# Side-chain replacements in a minibinder against a KDO 8-phosphate phosphatase

The target is 3-deoxy-D-manno-octulosonate (KDO) 8-phosphate phosphatase from a candidate division Zixibacteria bacterium: MKNLTDRLRKIELVIFDVDGVLTDDTIFIGQNGAEFKRFNIADGLGIFIAKKYGLKIAFSSGRQSSATQARAKELGIIDIHQGTADKIDFYNQLKSKYNLDDENIAFVGNDLTDVNVMRQCGLAFTVPVSPSIVLKSADFITKKSGGAGVAREVLDMILDARGIDEEKRLP

The starting design is a 76-residue minibinder: MYAVLDGMKRRLFLYDDDGEVLKSMPFEEIEKYVEELKKEGYSEKDEIVILLEVAIQIMDSVPPNQVVYIVVNNSQ

This is the structural model for those sequences.
């Protein structure tokens, strides 16, 4: 088994599932077509810092949501794909776009639609309380639950492995 | 158009579809702004009012560590 730190050092792209990873997997649908999504502020800062140090970040979601699109735009995420469960095609498109190998790509998922990418990528993360097959497909289970800072945790792990500690991550 | 409730700043931001800020205000001023819009002829069928009414309903439940994105799905 490869050392986790050595595998983290190779990561150049992180792909986040949205619902249940960046959010707590709840969908709020109001009257007159309204909906909202609750994101974590620490994830926003985590993404900002990771991009500053050259990490590529993408969002992949089976659900189409303009709330997700707006969040991605605010965070400067240009690689976003929504509205289909076919996450493997987007994964392969990004791999080609950035000329990466599987070992350079981390995926953070939490449900059955994530398993195929999690098994292909170089380092697979999931959150607590994921389905059994998802837990078995992960290389690491985060301490944070979905919506509670998962992206910050994962990105901090990657930056730590590169020797970019908390002092260097000061804004 | 969408709205963002920033739990840390306790401010609402209204954005156009291009991500430009149209308006911002503290949470405690949202209801007053809705009343001003209604005096100008806006109603519960207008996207801006729908966004702001949702914001009023949920703003007290937004903790400091969250940002909440509010959208109207039929506006795309």
């Amino acid at each position: 088994m490869k050392n986790l730190t050595d595998r983290l050092r190779k990561i150049e792209l992180v792909i986040f599932d949205v619902d249940g990873v960046l959010t707590d997997d709840t969908i709020f649908i109001g009257q007159n077509g309204a909906e909202f999504k609750r994101f974590n502020i620490a994830d926003g800062l985590g993404i900002f810092i990771a991009k500053k140090y050259g990490l590529k970040i993408a969002f992949s979601s089976g659900r189409q949501s303009s709330a997700t699109q707006a969040r991605a735009k605010e965070l400067g995420i240009i690689d976003i794909h929504q509205g289909t469960a076919d996450k493997i095609d987007f994964y392969n498109q990004l791999k080609s776009k950035y000329n990466l190998d599987d070992e350079n790509i981390a995926f953070v998922g939490n449900d059955l639609t994530d398993v195929n990418v999690m098994r292909q990528c170089g380092l697979a993360f999931t959150v607590p309380v994921s389905p059994s097959i998802v837990l078995k497909s992960a290389d690491f289970i985060t301490k944070k639950s979905g919506g509670a800072g998962v992206a910050r945790e994962v990105l901090d792990m990657i930056l730590d492995a590169r020797g970019i500690d908390e002092e260097k991550r000061l804004p | 158009m969408y709205a963002v409730l920033d739990g840390m700043k306790r401010r609402l931001f209204l954005y156009d579809d291009d991500g430009e800020v149209l308006k911002s205000m503290p949470f405690e001023e949202i209801e007053k702004y809705v009343e001003e819009l209604k005096k100008e002829g806006y109603s519960e069928k207008d996207e801006i009012v729908i966004l702001l009414e949702v914001a009023i309903q949920i703003m007290d439940s937004v903790p400091p560590n969250q940002v909440v994105y509010i959208v109207v799905n039929n506006s795309q």

The binder's fourth strand pairs with target residues Gly33 to Ile41 through backbone hydrogen bonds. Binder Val54 and Ile58, on the second helix, join the strand's Val68 and Ile70 around target Phe36, while binder Tyr69 and Val71 reach the target helix spanning Ser66 to Glu74.

All structures and outcomes are computed, and none has been checked by experiment. Every replacement is in the binder, and each mutant is compared with the working design, the best so far.

## 1. Y15K+I48K

Y15K+I48K is predicted to be beneficial and becomes the working design. On the binder's second strand, Tyr15 has no lasting target contact, whereas lysine forms a salt bridge with target Glu74. Binder Tyr2 also gains a hydrogen bond to that glutamate, and binder Asp18 a salt bridge with target Lys73. Position 48 stays off the interface, so these polar links probably explain the gain.

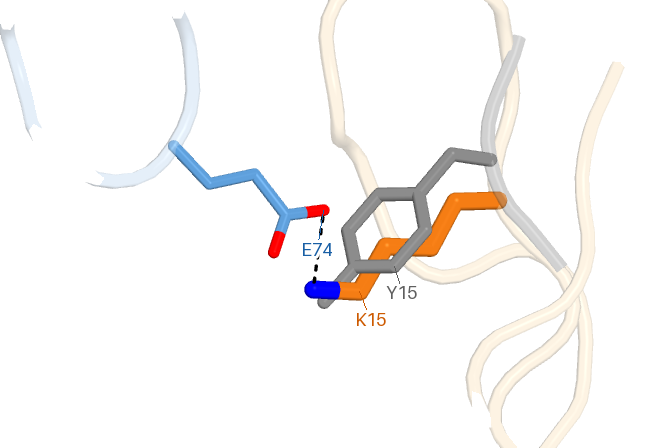
Y15K beside target Glu74, with the old side chain gray, the new one orange and the target blue. Only one of the repeated predictions is pictured each time, with dashes for its possible hydrogen bonds; a bond that most other predictions lack is treated as absent in the text.

## 2. D17K+E44D+V67T+V72I

The prediction for D17K+E44D+V67T+V72I is strongly deleterious. Binder Thr67 preserves strand pairing but loses valine's packing against target Phe39 and Ile41, a nonpolar patch that may suit a hydroxyl poorly. Binder residue 17 also loses its backbone hydrogen bond to target Lys73, so either loss could matter. The other two positions make only marginal contact.

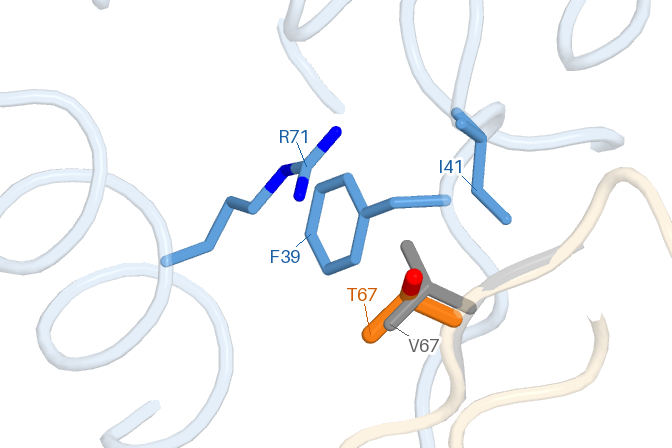
V67T with target Phe39, Ile41 and Arg71.

## 3. I50V+Q66N+V67L+Y69R

I50V+Q66N+V67L+Y69R is predicted to be strongly deleterious. The mutant cannot be placed reliably on the target, so its contacts are unknown. Binder Tyr69 normally lies against target Phe39, Ala67, Ala70 and Arg71. Arginine may fit badly in this largely nonpolar site beside another positive charge, although its effect is not isolated.

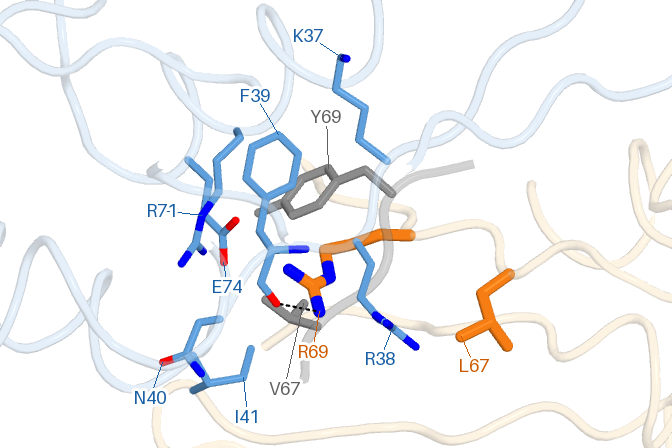
Y69R+V67L with target Lys37 to Ile41, Arg71 and Glu74.

## 4. I50Y+N65F

A deleterious effect is predicted for I50Y+N65F. On the binder helix, Tyr50 retains contact with target Asn32 and adds target Ala34. Binder Phe65, in a loop, keeps the backbone bond to target Ile41. The contacts do not explain the decline.

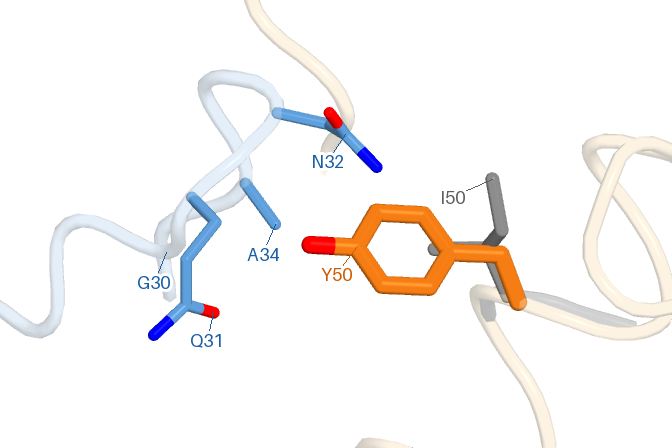
I50Y near target Gly30, Gln31, Asn32 and Ala34.

## 5. Q66W+N73L

Together, Q66W+N73L are predicted to be strongly deleterious. Both ends of the binder's pairing strand lose side-chain hydrogen bonds: position 66 to target Arg38, and position 73 to target Glu35 and Ser66. The hydrophobic newcomers still touch the target, which suggests that packing alone serves these polar sites poorly.

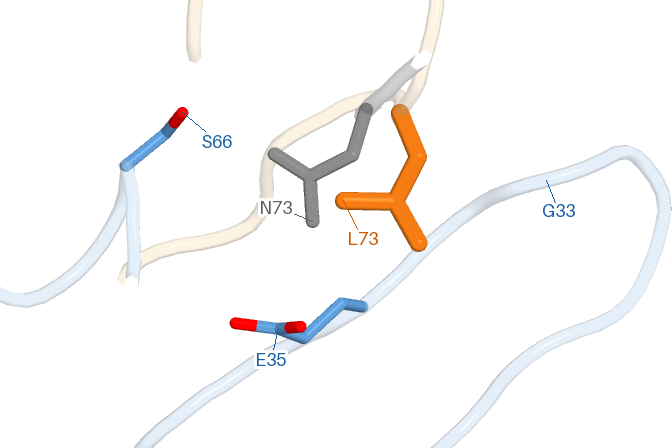
N73L with target Gly33, Glu35 and Ser66.

## 6. Y2D+S61P

Y2D+S61P has a strongly deleterious predicted effect. On the binder's first strand, Asp2 gives up tyrosine's packing and hydrogen bond with target Glu74 and only grazes target Ala70. Binder Pro61 loses serine's hydrogen bond to target Arg38 and may distort its own helix. The salt bridge to target Lys73 disappears too.

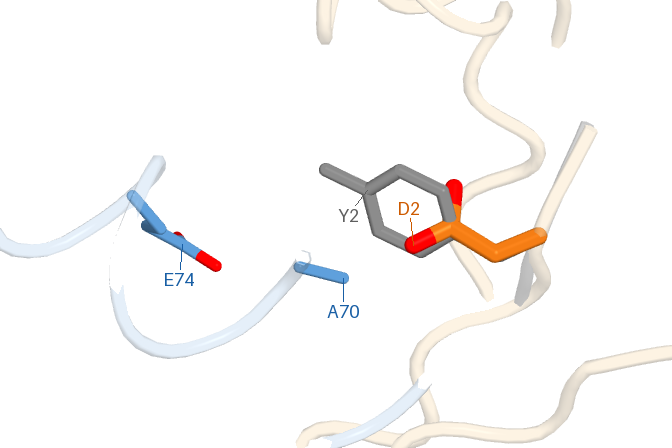
Y2D beside target Ala70 and Glu74.

## 7. V54R+V71A

The V54R+V71A mutant is predicted to be deleterious. Binder Ala71 no longer packs against target Glu35, although its neighbors gain contacts. Binder Arg54 still meets target Phe36 but brings charge to a hydrophobic cluster. Either change could be responsible.

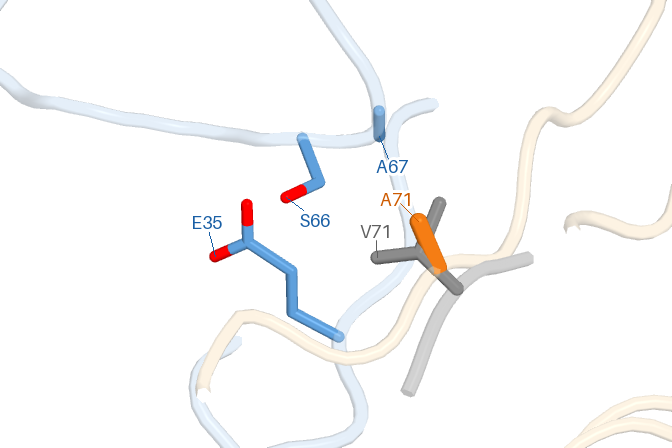
V71A with target Glu35, Ser66 and Ala67.

## 8. D18S+E44Q+Q66E+Y69M

D18S+E44Q+Q66E+Y69M is predicted to be neutral and is not carried forward. Binder Met69 covers the same target residues as tyrosine without its hydrogen bond to target Glu74, suggesting that packing matters most there. Binder Glu66 gains a salt bridge with target Arg38, which may offset the one lost between binder residue 18 and target Lys73.

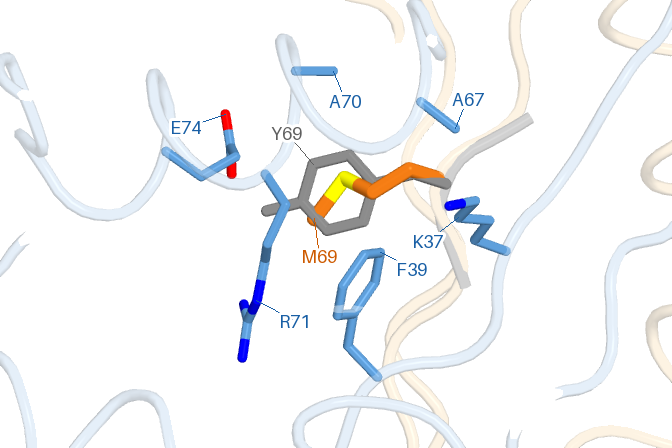
Y69M among target Lys37, Phe39, Ala67, Ala70, Arg71 and Glu74.

## 9. K15P+V68A

For K15P+V68A, the predicted effect is deleterious. The salt bridges to target Glu74 and Lys73 both vanish, and proline generally suits strands poorly. Binder Ala68 also loses valine's packing against target Phe36 and Arg38, so the cost may be shared.

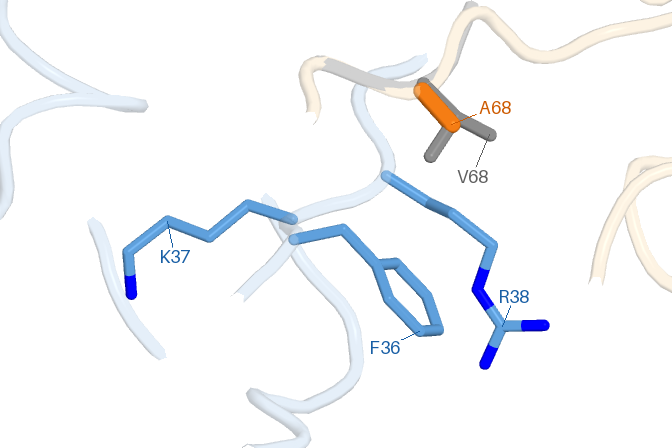
V68A beside target Phe36, Lys37 and Arg38.

## 10. Y2L+Q66D+V68Y+V71E

Y2L+Q66D+V68Y+V71E is predicted to be strongly deleterious. No dependable binding arrangement emerges. Plausibly, binder Glu71 repels target Glu35, against which valine packs, and binder Tyr68 crowds target Phe36. Binder Leu2 also lacks the hydroxyl that bonds to target Glu74.

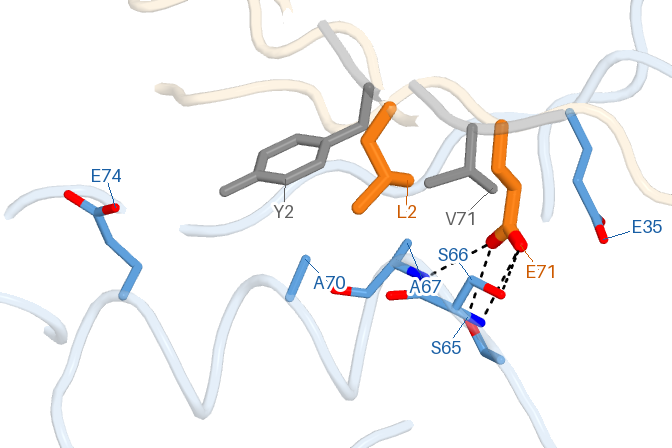
V71E+Y2L with target Glu35, Ser66, Ala67, Ala70 and Glu74.

## 11. K15R+Q66M+I70V+V71A

A strongly deleterious outcome is predicted for K15R+Q66M+I70V+V71A. Binder Arg15 preserves the salt bridge, and binder Val70 still meets target Phe36. The likelier causes are binder Met66, which leaves target Arg38 for Asn40, and binder Ala71, which loses packing with target Glu35 and Ala67.

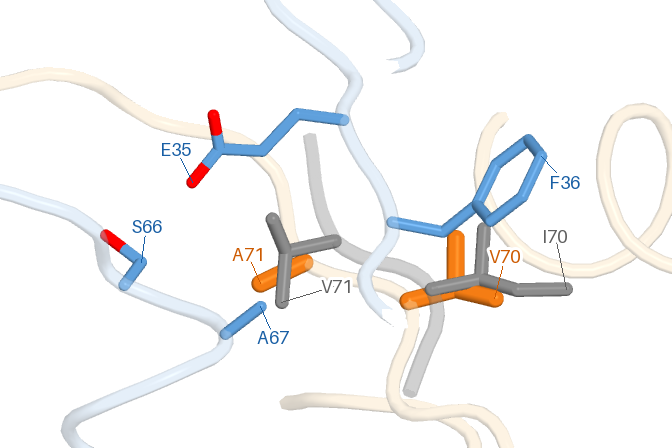
V71A+I70V with target Glu35, Phe36, Ser66 and Ala67.

## 12. I50S+V54L

I50S+V54L is predicted to be neutral, leaving the working design unchanged. Binder Ser50 trades packing for a hydrogen bond with target Asn32. The larger binder Leu54 reaches target Phe28, Ala34 and Glu35 as well as Phe36. A lost hydrogen bond between binder Asn73 and target Ser66 may cancel these gains.

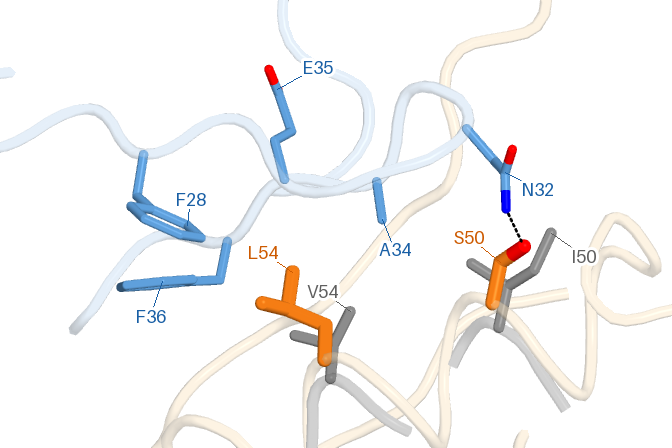
V54L+I50S with target Phe28, Asn32, Ala34, Glu35 and Phe36.

## 13. K45D+Q57M+S61T+N73D

Predicted to be beneficial, K45D+Q57M+S61T+N73D is adopted into the working design. On the binder helix, Met57 packs against target Phe28, which glutamine only brushes. Binder Thr61 keeps the hydrogen bond to target Arg38 and adds a backbone one. Binder Asp73 bonds to both the side chain and backbone of target Ser66, but exchanges a hydrogen bond with target Glu35 for a close approach of like charges. Binder Asp45 makes little contact, so the other three probably supply the gain, though none is isolated.

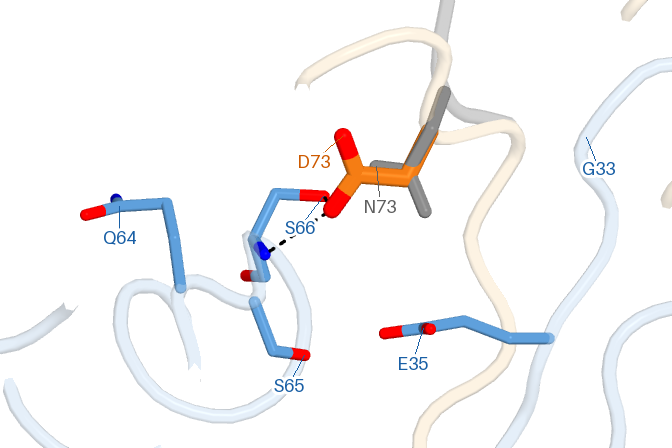
N73D with target Gly33, Glu35, Gln64, Ser65 and Ser66.

## 14. I58L+V68A

I58L+V68A is predicted to be deleterious. Binder Leu58 adds contact with target Phe28, and binder Ala68 here retains packing with target Phe36 and Arg38. However, binder Thr61 and Gln66 each lose a hydrogen bond to that arginine, suggesting that valine may help position it.

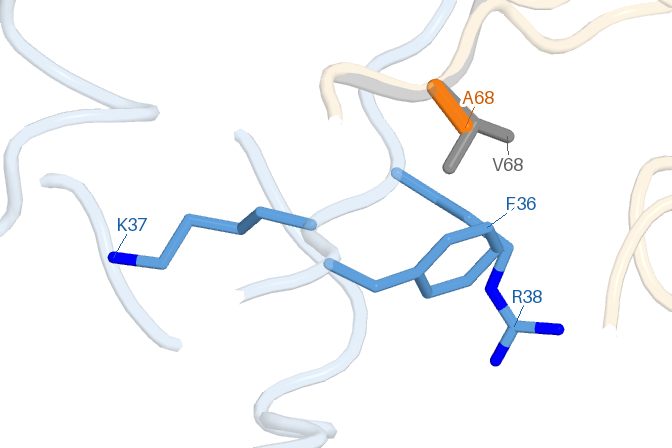
V68A with target Phe36, Lys37 and Arg38.

## 15. I50M+I58F+T61V+Y69Q

The predicted effect of I50M+I58F+T61V+Y69Q is strongly deleterious. The mutant's placement is uncertain, so explanations are tentative. Binder Val61 lacks the hydroxyl for target Arg38, binder Gln69 puts a polar amide in a largely nonpolar site, and binder Phe58 may crowd target Phe36.

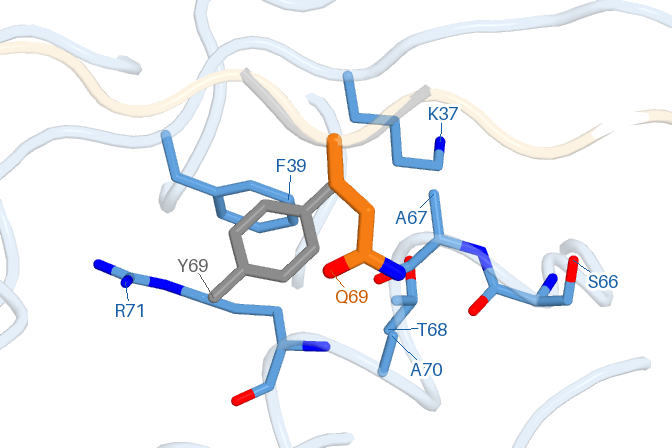
Y69Q, laid onto the working design's pose, near target Phe39, Ala67, Ala70 and Arg71.

## The resulting design and the target's preferences

The best design overall is mutant 13, which carries Y15K+K45D+I48K+Q57M+S61T+N73D and has a confidently predicted interface that improves on the start: MYAVLDGMKRRLFLKDDDGEVLKSMPFEEIEKYVEELKKEGYSEDDEKVILLEVAIMIMDTVPPNQVVYIVVDNSQ

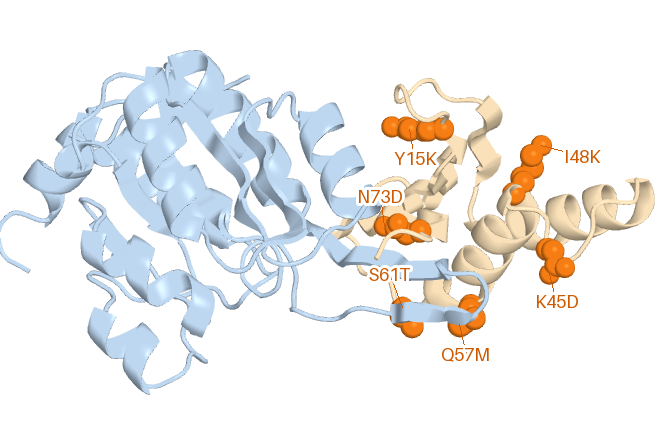
The final complex, with the target pale blue, the binder pale orange and side chains that differ from the start as orange spheres.

Because every mutant combines replacements, preferences at single positions are inferences. The predictions favor a binder strand paired with target Gly33 to Ile41, with valines at binder positions 67, 68 and 71 and a large, mostly nonpolar side chain at 69, where methionine appears able to stand in for tyrosine. Hydrophobic residues at binder positions 57, 58 and 70 cover target Phe28 and Phe36.

Around this core, the predictions favor matched polar partners: binder Tyr2 and Lys15 for target Glu74, binder Asp18 for target Lys73, and binder Asp73 for target Ser66. Target Arg38 is suited by a hydroxyl at binder position 61 and glutamine or glutamate at 66.

They disfavor combinations that shrink the strand's valines or make them bulkier or polar, put arginine or glutamine at binder position 69, introduce proline at 15 or 61, or replace the hydrogen-bonding side chains at 2, 61, 66 or 73 with hydrophobic ones.